User: What surface does this nanobody cover on its target, a DUF6970 domain-containing protein from Bacteroidota?

Target: MKYILLMSAGLMIFAACNKSGKITGGSACIKGKVTDFRSGTEICSSGATVKQYTFQSQNVYVFDQGTCGADFARPVLHENCDTLGFLGGIAGNGAINGQHFYDNATYVSTIWSN

Starting nanobody: QVKLQESGGGLVQPGESLTLSCAVSVRMFYAYDLGWYRQAPGKQREMVASISAVGDTKYLDSVKGRFTVSRDNTKNTVKLQMNSLKPEDTAIYYCNAKNVGSYPPQEYWGQGTQVTVSS

The predicted pose of the binder on its target:
């Protein structure tokens, strides 16, 4: 029946539309840092993300405050919460550990967004 | 509210050791440069040791080899291990935190902890 298929598609759309603020990955330490990050007043009200990549054979996490204002630097954290470096900002940084990040990182998932 | 709370100061004999600790209550601790400064009576405040967000360290020449700064991003702490203390190390020691991930950068200071090395 056409209604059953439309209802199923509507439910999937509702699930997608209802999600901001849920943390879907990372170590316990990373989840703690995302919890702090999402509660901060310094991030954009929408468009902020935490994205997981594989970089230099490690799981790393890019904390992006969004594009609503100043040119924020984006910290890149290792799974153990050590800071590996910063991307962007006024300096326009693109390298972490001597390699251009986006040329050498593989996107895995967005573990949180608002 | 941001708070920097130093601990570990005290009175010691020359050649002894102390560990200073600073608990830094900020949300994005991993984006801060951290430092230890000291001020002796009648002198200007001076940088003793710093540790950047990515772990790079700098030291005042007179403390190199005796002092070690470290950070723990899990516990949001910065520590200063002070070995082979000398009377000239006597001062109030202050924790400093500067958010280098934001613009304009925000900087915060602790209340200080007294270190006294008997002469």
């Amino acid at each position: 029946m056409k209604y059953i298929l439309l209802m199923s598609a509507g439910l999937m759309i509702f699930a997608a539309c209802n999600k901001s603020g849920k943390i879907t990955g990372g170590s316990a330490c990373i989840k703690g840092k995302v919890t702090d990050f999402r509660s901060g007043t310094e991030i954009c009200s929408s468009g902020a993300t935490v994205k997981q990549y594989t970089f230099q054979s490690q799981n790393v996490y890019v904390f992006d405050q969004g594009t609503c204002g100043a040119d924020f630097a984006r910290p890149v954290l290792h799974e153990n919460c050590d800071t590996l470096g910063f991307l962007g900002g006024i300096a326009g940084n693109g390298a972490i550990n001597g390699q251009h990040f986006y040329d050498n990182a593989t996107y895995v998932s967005t573990i949180w967004s608002n | 509210q941001v708070k920097l709370q130093e601990s570990g100061g005290g009175l010691v004999q020359p050649g002894e050791s102390l560990t200073l600790s600073c608990a830094v209550s900020v949300r994005m601790f991993y984006a801060y440069d951290l430092g230890w400064y000291r001020q002796a009576p009648g002198k200007q405040r001076e940088m003793v040791a710093s540790i950047s967000a990515v772990g790079d360290t700098k030291y005042l020449d007179s403390v190199k080899g005796r002092f070690t700064v470290s950070r723990d991003n899990t516990k949001n702490t910065v520590k200063l291990q002070m070995n082979s203390l000398k009377p000239e190390d006597t001062a109030i020691y202050y924790c400093n935190a500067k958010n280098v991930g934001s613009y304009p950068p925000q900087e915060y200071w602790g209340q200080g902890t007294q270190v006294t090395v008997s002469s």

Expert: It covers a largely hydrophobic strand surface, including target F63, P75, L77 and F86, bordered by a helix and loops. Numbering is sequential along each chain, not an antibody scheme. All structures and binding changes here are computed predictions, not measurements.

User: Each step mutates the incumbent, the best binder so far. What does Y30->F do in CDR1?

Expert: Predicted affinity is higher, making this the incumbent. The ring keeps target K33, P75 and L77 and adds F63, while the backbone still hydrogen-bonds to T83. Dropping the hydroxyl probably suits this greasy pocket.

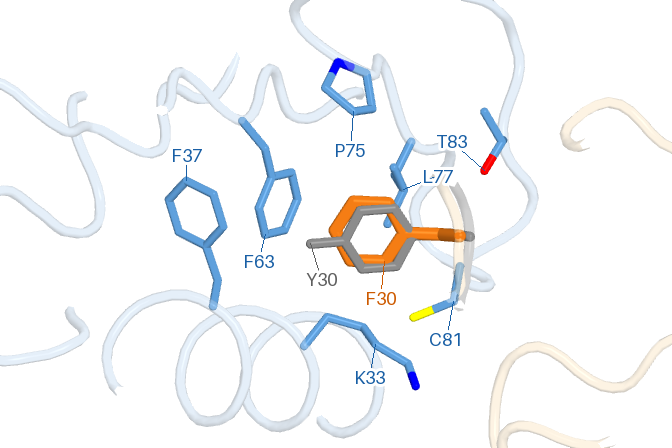
Y30->F near target F63, P75 and L77, with the old side chain gray, the new orange and target residues blue. The close-ups each come from a single predicted structure, whose polar contacts are dashed; only those that persist from model to model count as bonds in the text.

User: And V54->I in CDR2 with Y103->D in CDR3?

Expert: The pair ranks far worse. I54 adds target L84 to T83, and D103 still meets target I90. These contacts don't explain the drop, though aspartate might be repelled by target D71.

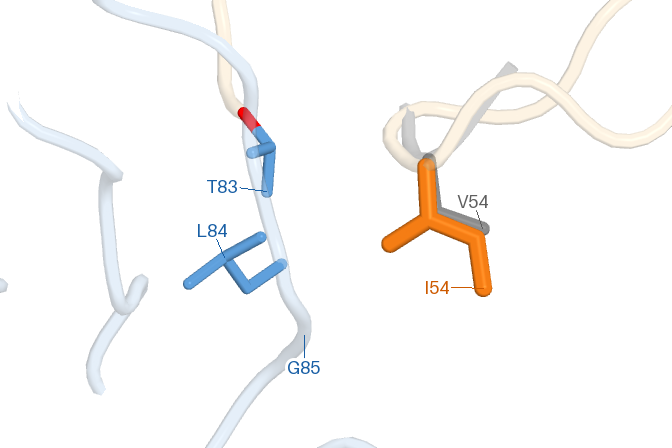
V54->I beside target T83, L84 and G85.

User: What about F30->I?

Expert: A large loss is predicted. The model cannot place this binder reliably, so its contacts are unknown. Isoleucine may fill the pocket less well than a flat ring.

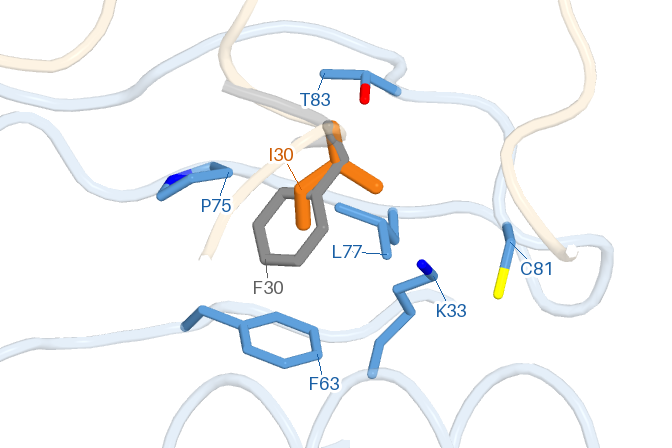
F30->I with target K33, F63, P75 and L77.

User: How does N99->R in CDR3 fare?

Expert: It is expected to enhance affinity and is carried forward. Asparagine has no stable contact, whereas arginine lies against target F72 and hydrogen-bonds to Q65 and the A73 backbone. Binder Y103 gains a backbone bond to target D71, though the framework loses bonds to target C81 and K33. Arginine's reach seems to anchor CDR3.

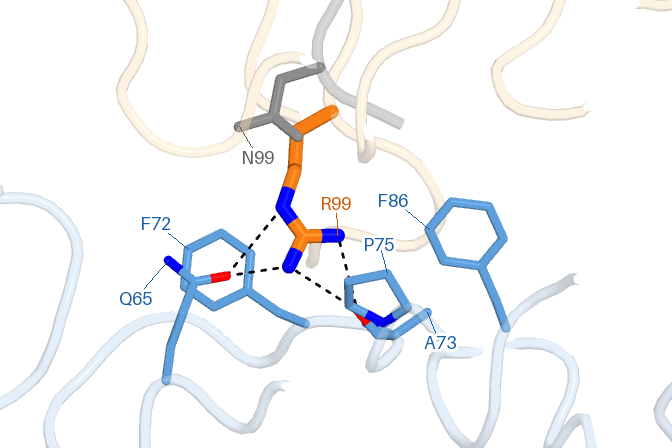
N99->R near target Q65, F72 and A73.

User: And M28->W in CDR1?

Expert: Predicted affinity is much lower. Methionine touches target F37, Q65 and P75; tryptophan leaves P75 for G40, E42 and I43 and bonds to the helix backbone. Binder R99 loses target F72 and A73, suggesting that the bulk disturbs CDR3.

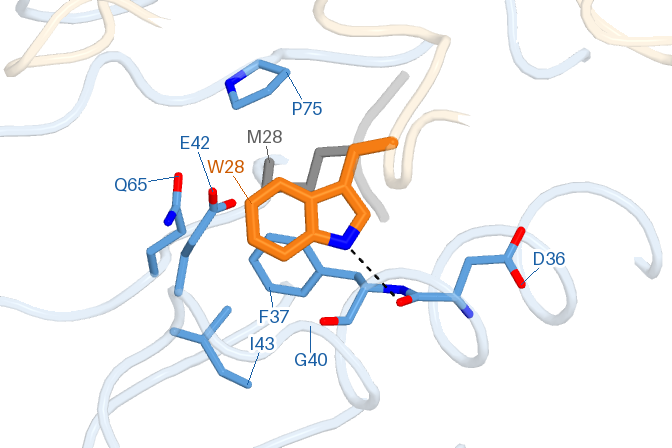
M28->W among target F37, E42, I43 and Q65.

User: What happens with Y32->V, also in CDR1?

Expert: It is inferior by the score. Tyrosine only grazes target E42, and valine makes no lasting contact. Binder R99 and G101 both lose their bonds to target A73, so the ring may brace CDR3.

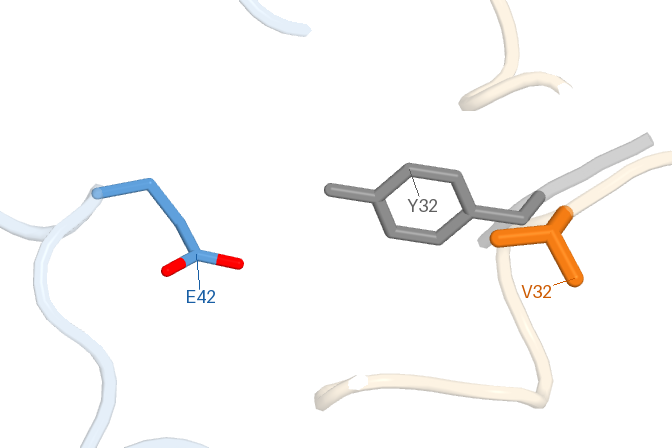
Y32->V near target E42.

User: Suppose F30->Y comes with S102->A in CDR3?

Expert: The ranking is about level, and the incumbent stays. Y30 gives up target F63, while A102 touches target F72 as serine does. Phenylalanine's earlier edge may depend on context, or alanine may compensate.

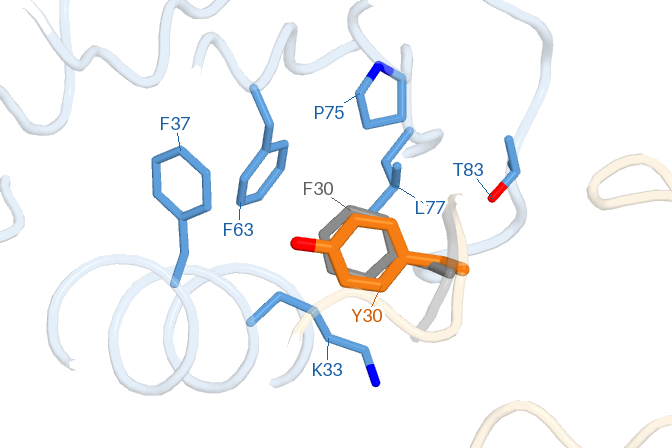
F30->Y near target F63, P75 and L77.

User: How about M28->T?

Expert: Predicted affinity barely moves. Threonine keeps target F37 and trades Q65 and P75 for a hydrogen bond to E42, perhaps an even exchange. M28 remains.

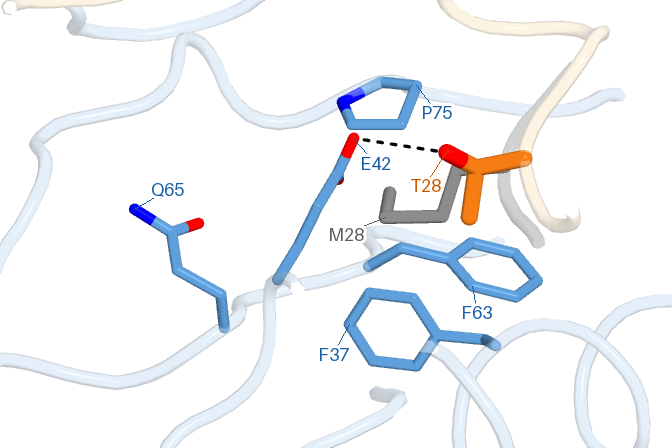
M28->T near target F37, E42 and Q65.

User: And F30->S with S102->G?

Expert: Together they are expected to reduce affinity sharply. S30 retains target L77 and the T83 backbone bond but loses K33, F63 and P75; G102 merely brushes target F72 and its surroundings. Emptying the pocket is a plausible cause, though the mutations aren't separated.

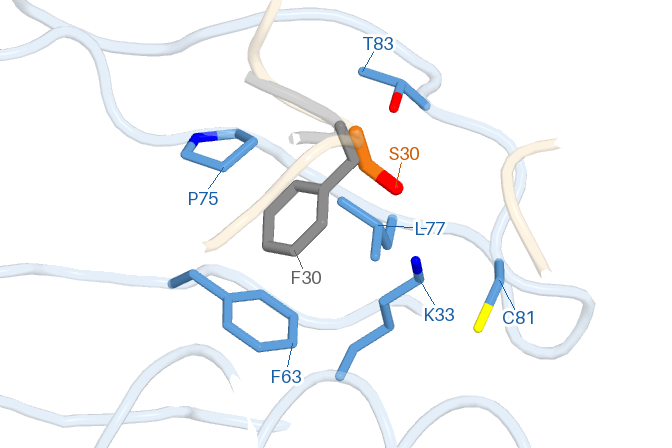
F30->S with target K33, F63, P75 and L77.

User: What does R99->L do?

Expert: It ranks worse. Arginine's contacts with target Q65, F72 and A73 vanish, and binder S102 leaves target F72. Leucine, like asparagine, probably lacks the reach, and its side chain cannot hydrogen-bond.

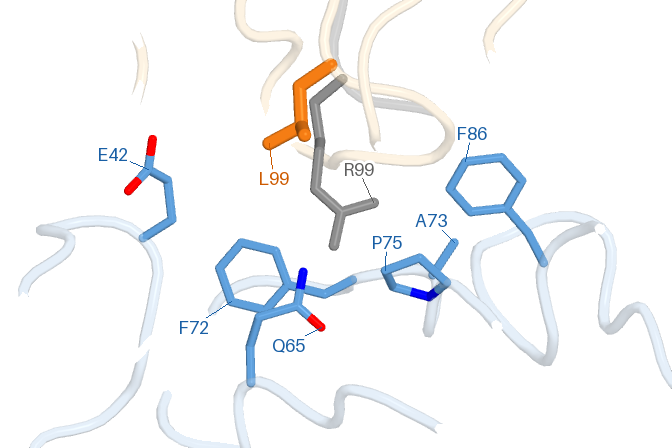
R99->L near target Q65, F72 and A73.

User: What of Y103->R with P105->L in CDR3?

Expert: Neither gain nor loss is predicted, so neither is kept. R103 preserves tyrosine's contacts with target D71 and I90 and adds a salt bridge to D71, possibly too exposed to matter. Neither P105 nor L105 engages the target steadily.

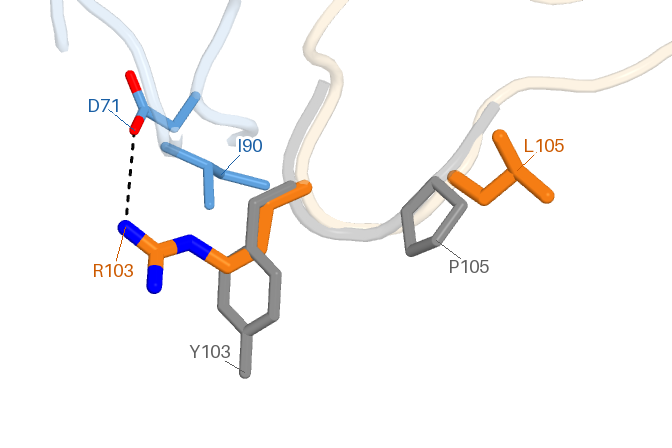
Y103->R and P105->L, with target D71 and I90.

User: And Y103->N?

Expert: It ties by the score, roughly, and Y103 stays. Contact with target I90 goes but the backbone bond to D71 survives, suggesting that this side chain contributes little.

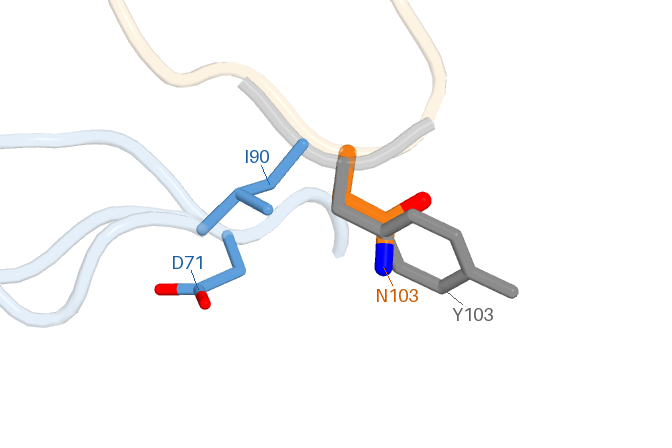
Y103->N beside target D71 and I90.

User: What about V26->T with R27->K in CDR1?

Expert: This is a predicted gain, and both join the incumbent. Threonine's hydroxyl bonds to target E42, where valine has no stable partner. Lysine keeps arginine's contact with target G40 and adds D36. Both plausibly suit this acidic rim, but neither can be credited alone.

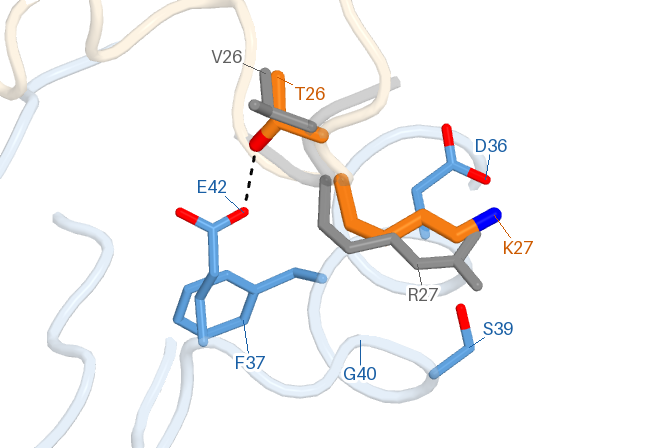
V26->T and R27->K near target D36, G40 and E42.

User: How do F30->W and V54->L fare?

Expert: Predicted affinity is lower. W30 touches the same pocket residues but loses the backbone bond to target T83, perhaps because the larger ring shifts the loop. L54 exchanges target L84 for G85 and may share the blame.

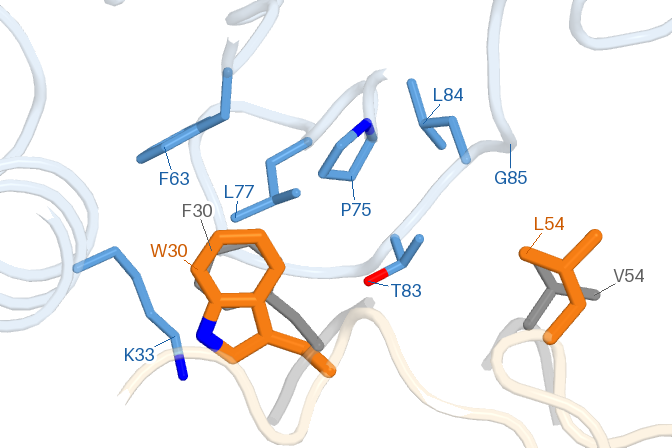
F30->W and V54->L near target F63, P75, T83 and G85.

User: And M28->N with V54->L?

Expert: They are far inferior by the score. N28 abandons target F37 and Q65 for E42, while binder T26 loses its E42 bond. L54 again trades target L84 for G85. Leaving F37 may hurt, since the tolerated threonine keeps it, but the causes are entangled.

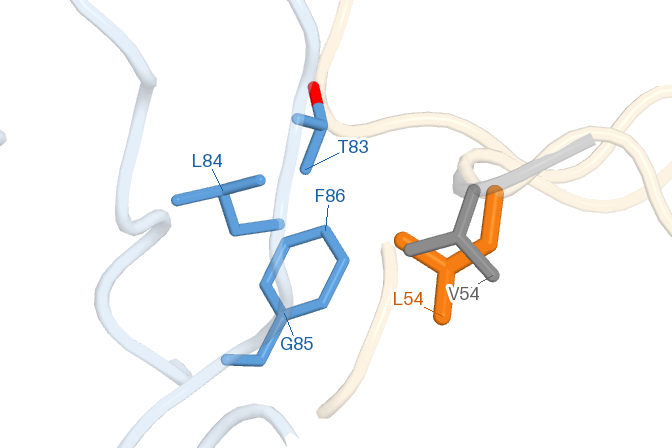
V54->L beside target T83, L84 and G85.

User: What about A53->W in CDR2 with V100->F in CDR3?

Expert: The predicted loss is large. Both positions still touch target F86, and W53 spreads over T83 to G85, but binder F30 loses target F63 and its T83 bond. The added bulk may lever CDR1 out of place.

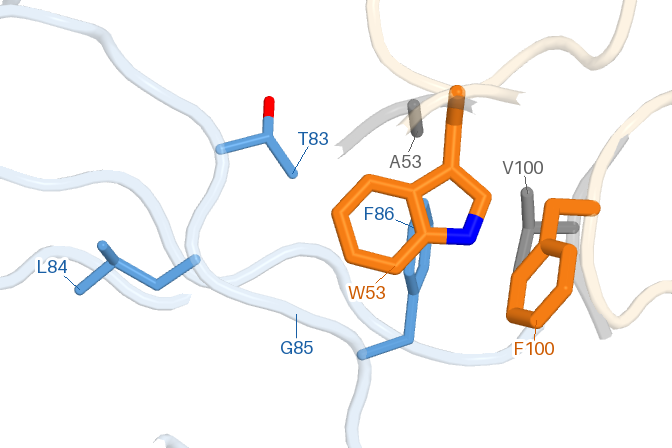
A53->W and V100->F around target T83 to F86.

User: And S102->E?

Expert: It is expected to reduce affinity. Glutamate loses serine's contact with target F72, and CDR3's backbone bonds to target D71 and A73 disappear. Repulsion from D71 is a reasonable guess.

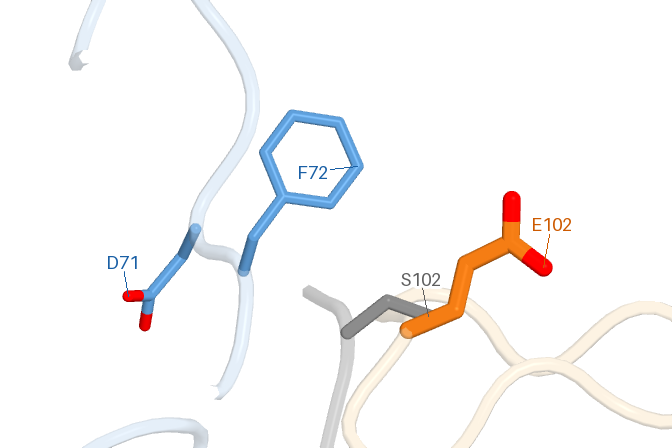
S102->E near target D71 and F72.

User: What does Y103->K do?

Expert: It ranks about the same and isn't kept. Like tyrosine, lysine touches target I90 and bonds through its backbone to D71. The positive charge brings no evident benefit.

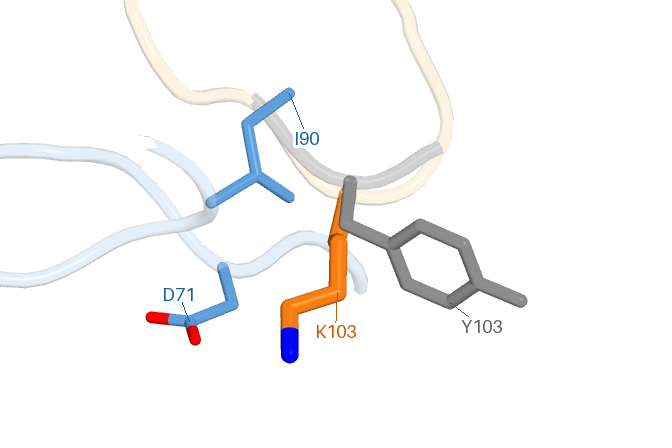
Y103->K beside target D71 and I90.

User: Which design is best overall?

Expert: The incumbent carrying V26->T, R27->K, Y30->F and N99->R. It ranks far better than the start, with a confidently predicted interface.

Final nanobody: QVKLQESGGGLVQPGESLTLSCAVSTKMFFAYDLGWYRQAPGKQREMVASISAVGDTKYLDSVKGRFTVSRDNTKNTVKLQMNSLKPEDTAIYYCNAKRVGSYPPQEYWGQGTQVTVSS

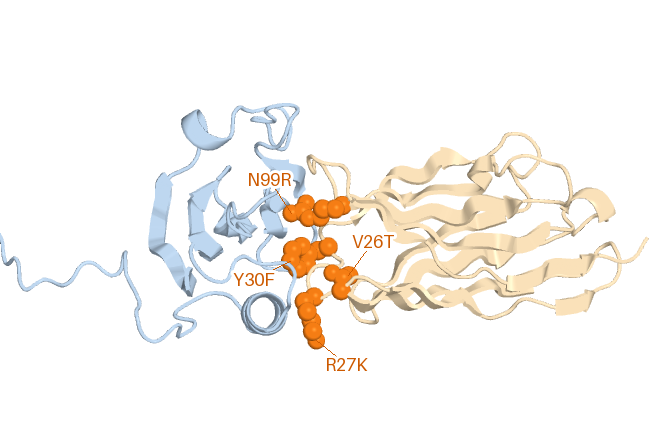
The whole final complex, with the target pale blue, the binder pale orange and changed side chains as orange spheres.

User: So what does this target want from a binder?

Expert: The predictions favor phenylalanine at binder position 30, filling the pocket of target K33, F63, P75 and L77, with tyrosine a possible substitute. They favor arginine at 99, reaching target Q65, F72 and A73, and CDR3 backbone bonds to target D71 and A73. Binder T26 and K27 together suit the acidic rim, methionine or threonine at 28 covers target F37, and Y32 seems to support CDR3. Position 103 accepts several side chains, while 102 does best small, as serine or perhaps alanine.

The predictions disfavor isoleucine at 30, tryptophan at 28 and glutamate at 102. Evidence from paired mutations also cautions against serine or tryptophan at 30, asparagine at 28, aspartate at 103 and enlarging binder A53, V54 or V100. Extra contacts seem of little use when they displace existing anchors.